# A minibinder against D-aminoacyl-tRNA deacylase

The surface that the binder covers on D-aminoacyl-tRNA deacylase, from the Terrabacteria group, comprises an exposed strand edge, a small hydrophobic patch on a helix, and a stretch of neighboring loops and helical segments. The 88-residue minibinder pairs its third strand with that edge, while its other strands and second helix reach the surroundings. All complexes described here are computer models, and the outcomes are predicted from them, not measured.

Target sequence: MRALVQRVNCAQVFIDDDTDKTLAGIISGEPNRAIEKGIVVLLGVGHNDREEDAHRLWRKISSLRIFEDDTHKTNLSLAEVNAQALIVSQFTLFADVSHGRRPSFARSASQEQALSLYRFFCKQVIDTLPSAAFGEFGADMRIALENDGPFTIWIDTDEL

Starting binder: MSLADRYAEAIARLLREGRYDEAEALAREYLERVRRRLEEEGAEAKLIAFSSFRSSDGRFEMYSGVHEVVYSGVQLLVIKNLIVDLDQ

Each round applies changes to the incumbent, the best design so far, and is judged against it. Changed residues always belong to the binder.

## The binder's sheet and the target's strand edge

Round 1, F50L+S52N+R54F+L76K, is predicted to destabilize the complex severely. The variant cannot be placed reliably, so its contacts are unknown. Binder F50, S52 and R54 only graze the target in the incumbent, whereas L76 rests against target I27 and A144. A charge in that nonpolar site is a plausible cause, though it is not tested alone.

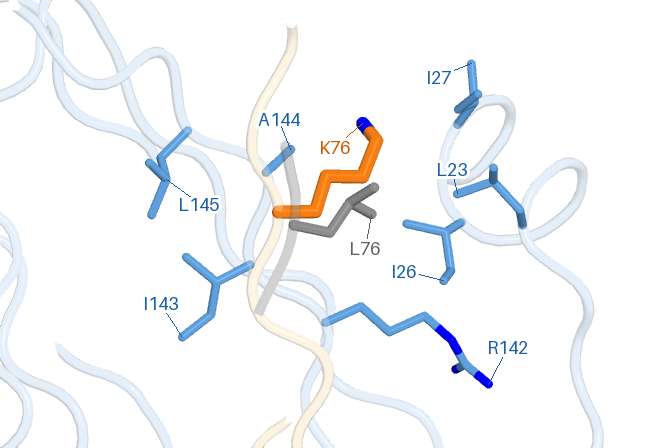
L76K is shown near target I27 and A144, with the old side chain gray, the new one orange and target residues blue. These views use one predicted model apiece and draw its polar contacts as dashes; the description keeps to bonds found in a majority of the models.

With K80I+N81A in round 2, predicted affinity decreases sharply, and again no dependable binding geometry emerges. In the incumbent, binder K80 forms a salt bridge with target D140, while N81 hydrogen bonds to D140 and the backbone of target G138 and A139. Isoleucine and alanine side chains can do neither, which suggests that this loop needs polar partners.

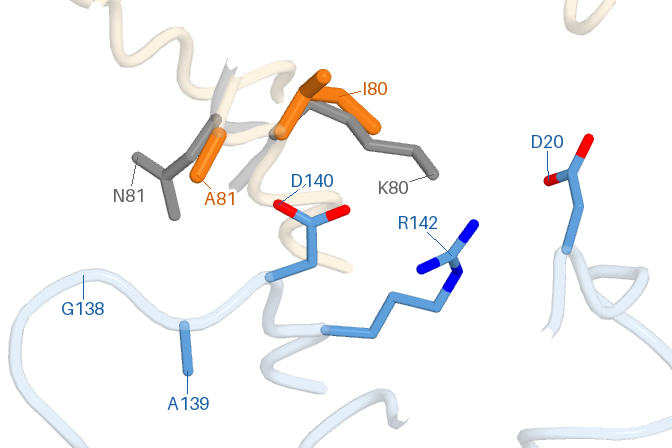
K80I+N81A is shown beside target G138, A139, D140 and R142, with the variant laid onto the earlier design's pose.

Round 3, F53Y+E61H+I79M, is expected to reduce affinity. The binder shifts: its residue 53 moves from target A114 to F91, H61 brushes target F105, and M62 loses target G138. Binder M79 keeps its contacts with target M141 and adds V88 and Q90, but the extra packing apparently fails to compensate for the altered fit.

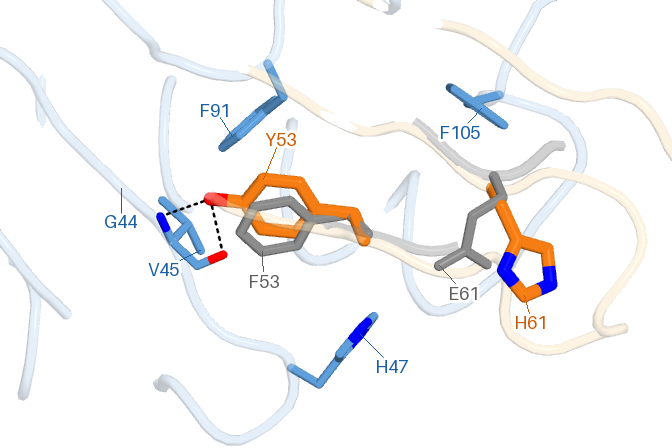
F53Y+E61H is shown near target F91 and F105, with the old binder laid onto the new pose.

In round 4, L38R+Q75S+V78I+N81A greatly decreases predicted affinity, leaving no trustworthy model of the contacts. All the replaced residues engage the target in the incumbent: binder L38 meets L23, Q75 meets L145 and N147, V78 meets R142, and N81 bonds to the loop around D140. N81A, shared with round 2, is a suspect, but its effect cannot be separated.

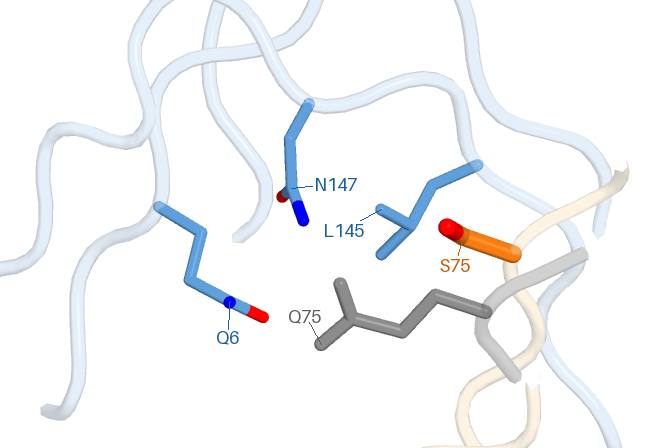
Q75S is drawn with target Q6, L145 and N147.

Round 5, A49T+F50S+S64V+Q75S, is predicted to destabilize the complex. Binder S75 retains the backbone pairing with target L145 but lacks glutamine's packing there and its hydrogen bond to N147, presumably because serine is too short. Binder V64 gives up the hydrogen bond to target Q90, positions 49 and 50 lose their faint contacts, and M62 leaves target G138. The starting design remains the incumbent.

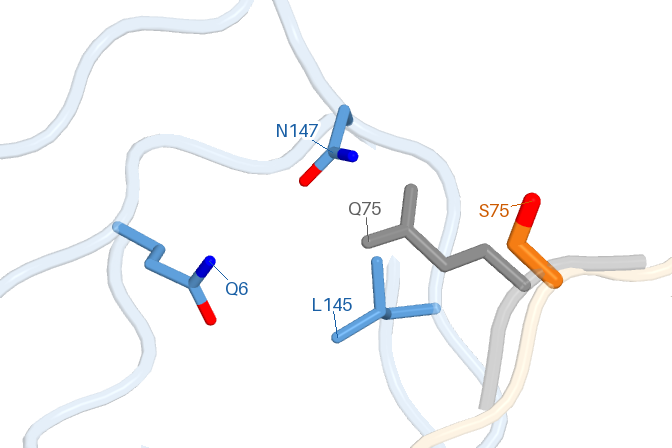
Target Q6, L145 and N147 appear around Q75S.

## The region around target F91 and Q111

Predicted affinity increases with D21E+S52R+F53L+S56E in round 6. Binder L53 trades target A114 for F91, A109 and Q111, and its backbone hydrogen bonds to Q111. Binder R52 bonds to target S108, where serine only skimmed R107. Binder E56 bonds to target S110 and, through its backbone, to E112, despite the nearby like charge. Position 21 stays clear of the target, and binder M62 loses target G138. The broader grip on this segment probably explains the gain, and all four changes are carried forward.

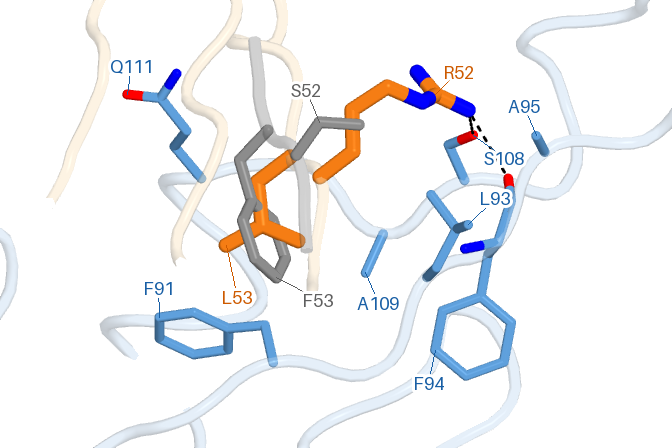
S52R+F53L is shown with target F91, S108, A109 and Q111.

Round 7 makes the single change S51G, which is expected to enhance affinity and joins the incumbent. Serine sits against target F91 and T92, whereas glycine makes only glancing contact with these and F105. Since direct contact diminishes, the benefit may come from relieved crowding or a more adaptable backbone.

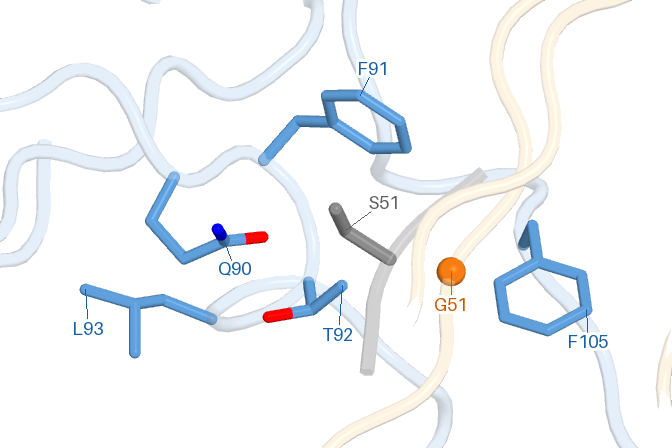
S51G is drawn beside target F91, T92 and F105.

## The sheet face and the helical patch

Y71F+L77I, in round 8, is predicted to stabilize the complex, and both changes are kept. Binder F71 covers target L23, A24 and I27 as tyrosine did, so the hydroxyl seems dispensable. Binder I77 preserves the backbone pairing with target I143 and the contact with L145, and now also packs against I143. Its β-branched shape suits a strand, though either change could be responsible. The gain comes even as binder L38 and E41 lose their packing against target L23.

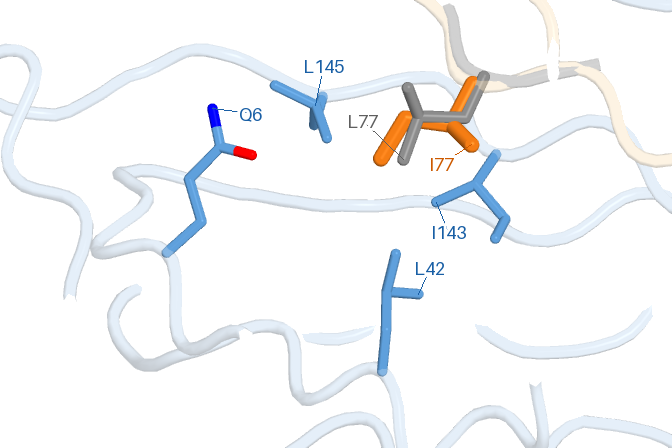
L77I is shown among target Q6, L42, I143 and L145.

Round 9, G51T+L53I+M62A+S64V, is expected to reduce affinity greatly. Binder T51 restores close contact with target F91 and T92, consistent with the crowding inferred in round 7. Binder I53 keeps its packing but loses the backbone bond to target Q111, A62 abandons target F91 and G138, and V64 moves from F91 to T92. Binder R54 and E56 also lose hydrogen bonds to target residues 110–112, and a bond gained between binder N81 and target D140 does not appear to compensate.

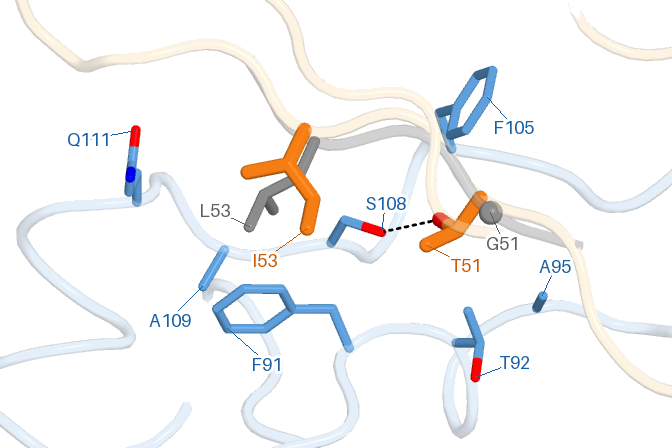
G51T+L53I is drawn with target F91, T92 and Q111.

For I77H+I79K in round 10, predicted affinity decreases steeply. The strand pairing survives, and new hydrogen bonds join binder H77 to target Q6 and binder K79 to the backbone of target S89. However, position 77 loses target L145, and binder L53 and F60 lose backbone bonds to target Q111. Burying polar groups beside target M141 and I143 probably costs more in lost hydration than the new bonds return.

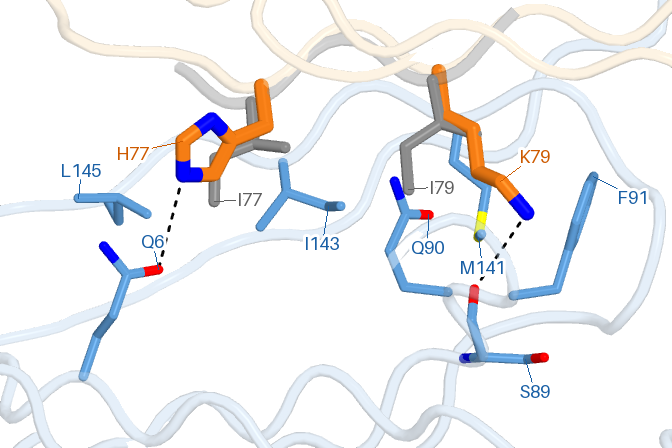
I77H+I79K is shown with target Q6, S89, M141 and I143.

Round 11, A43T+A49G+R54M, leaves predicted affinity essentially unchanged, and the incumbent stands. Binder positions 43 and 49 have at most marginal contacts before and after. Position 54 bonds to target Q111 backbone to backbone, which methionine does as readily as arginine. Added packing elsewhere, against target L23 and A144, brings no evident benefit.

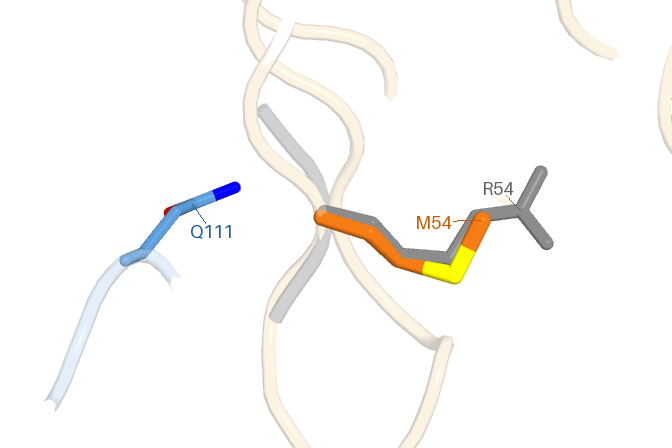
R54M appears next to target Q111.

In round 12, E41Y is predicted to destabilize the complex. The glutamate lies against target T22 and accepts a hydrogen bond from the L23 backbone. Tyrosine loses that bond and settles on target L23 and A24, which binder F71 no longer covers. Although binder R37 and L38 gain contacts nearby, the new ring seems to compete for an occupied patch.

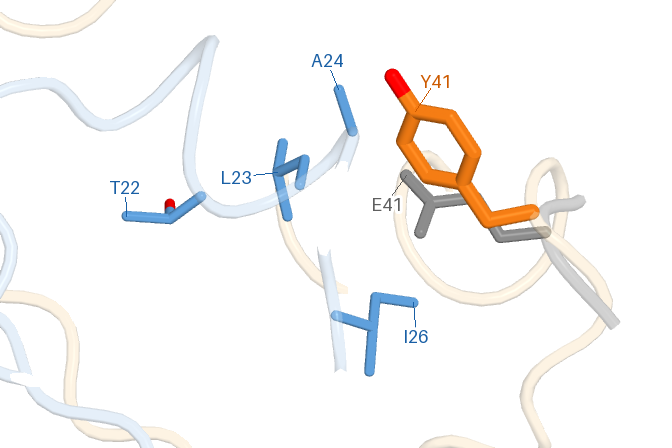
E41Y is drawn with target T22, L23, A24 and I26.

Round 13, F50I+F60V+F71L+Q75G, produces a large decrease in predicted affinity. Binder I50 loses target F105, V60 loses the backbone bond to target Q111, and L71 reaches only L23 of the target's helical patch. Binder G75 keeps just the backbone pairing with target L145. Every replacement is smaller, and the accumulated losses likely outweigh contacts gained elsewhere with target F105 and A114.

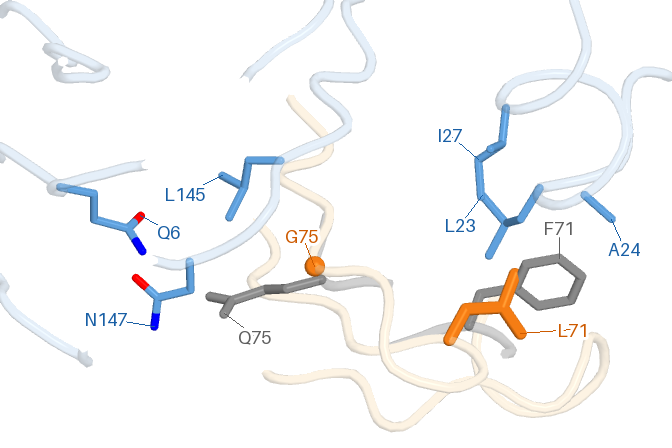
F71L+Q75G is shown with target L23, A24, I27, L145 and N147.

Q75S+I79V, in round 14, is expected to reduce affinity. Binder V79 retains both the backbone pairing and the packing with target M141, while S75 again gives up the side-chain contacts with target L145 and N147. This points toward position 75, although a cost from the smaller valine cannot be excluded.

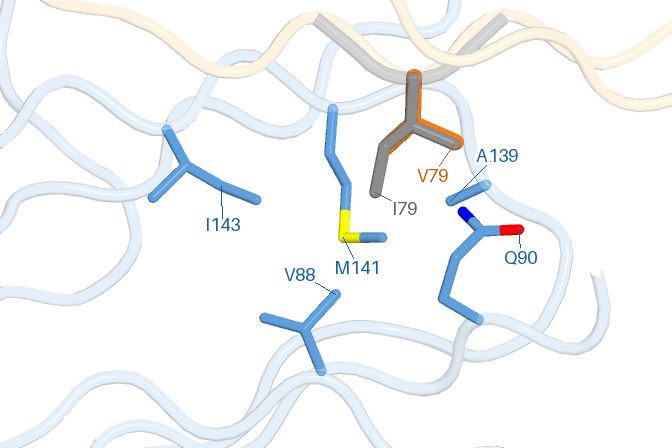
I79V is drawn among target V88, Q90, M141 and I143.

## The rim of the interface

Round 15, E21D, has no appreciable effect on predicted affinity, so E21 stays. Aspartate forms a salt bridge with target R102, which glutamate scarcely reaches. Exposed ion pairs often contribute little, and this reversal suggests that D21E was incidental to the gain in round 6.

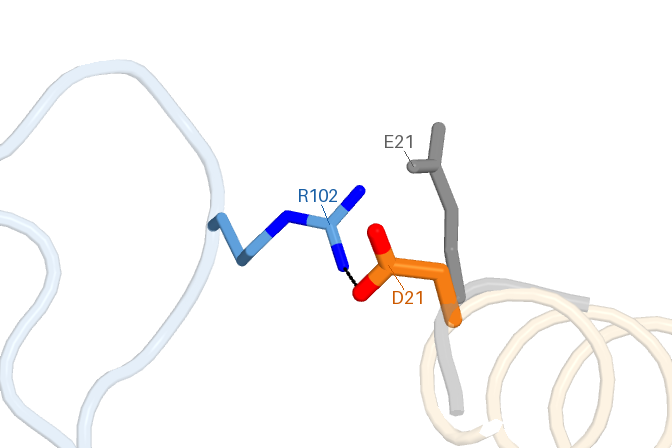
E21D appears beside target R102.

With Y63F+I83P+D85Y in round 16, predicted affinity increases, and the variant becomes the incumbent. Binder residue 63 still only grazes target F91, P83 loses a faint contact with target G138, and residue 85 remains out of contact. Elsewhere, binder R37 gains a hydrogen bond to the backbone of target D20. Binder L53 and F60 gain packing against target A114 and Q111, respectively, while losing their backbone bonds to Q111. The changed residues' own contacts do not explain the result, which may be indirect.

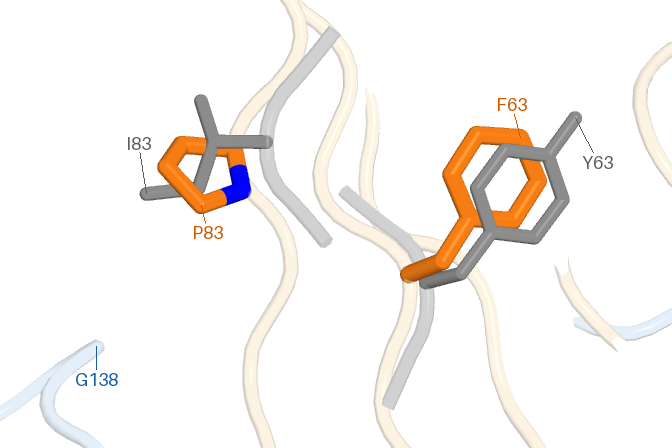
Y63F+I83P is shown with target G138.

Round 17, S2Y+V69Y, is predicted to destabilize the complex strongly and is not kept. Binder position 2 has no lasting target contact in either form, while Y69 presses against target L23, which valine only brushed. Binder E41 also gains packing there. These contacts do not account for so large a loss.

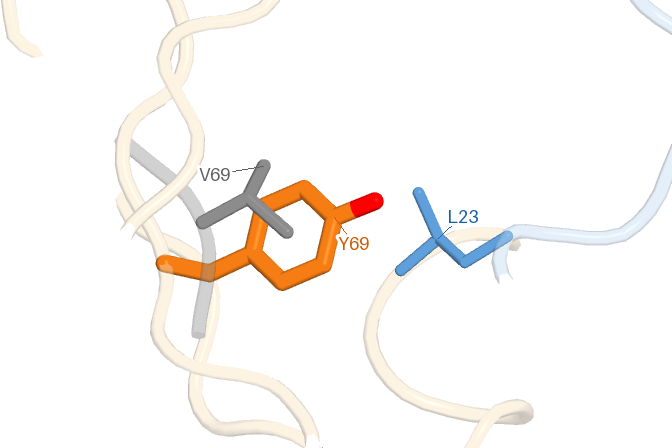
V69Y is drawn next to target L23.

## The interface as a whole

The best design is the one from round 16, with predicted affinity far above that of the starting binder. It carries D21E+S51G+S52R+F53L+S56E+Y63F+Y71F+L77I+I83P+D85Y, and its interface is modelled with confidence.

Final binder: MSLADRYAEAIARLLREGRYEEAEALAREYLERVRRRLEEEGAEAKLIAFGRLRSEDGRFEMFSGVHEVVFSGVQLIVIKNLPVYLDQ

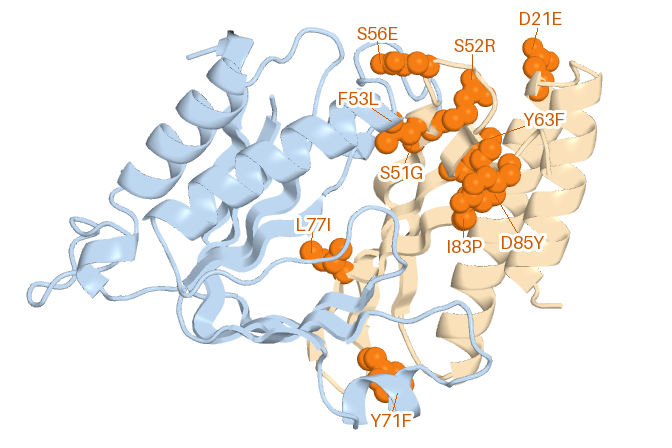
The whole final complex is shown with the target pale blue, the binder pale orange and side chains that differ from the start as orange spheres.

The predictions favor a binder whose residues 75, 77 and 79 pair through their backbones with target L145, I143 and M141. Pairing alone appears insufficient, since it persists in several variants of lower predicted affinity. The preferred strand has a hydrophobic middle, with L76, I77 and I79, and polar ends: Q75 reaches target N147, while K80 and N81 engage the loop around target D140.

On the flanks, the models favor an aromatic ring at binder position 71 over target L23, A24 and I27, with binder E41 accepting a backbone hydrogen bond nearby. Around target F91 they prefer glycine at binder position 51, leucine at 53, methionine at 62 and serine at 64, while binder E56 and the backbone of residue 54 hold target residues 110–112. Of these preferences, only those at 41 and 51 rest on single changes; the others are inferred from combinations.

The predictions argue against polar or charged groups in the strand's hydrophobic middle, shortened side chains at its polar ends, added bulk at position 51, and tyrosine at 41 or possibly 69. They favor side chains that fit this surface without displacing their neighbors' contacts.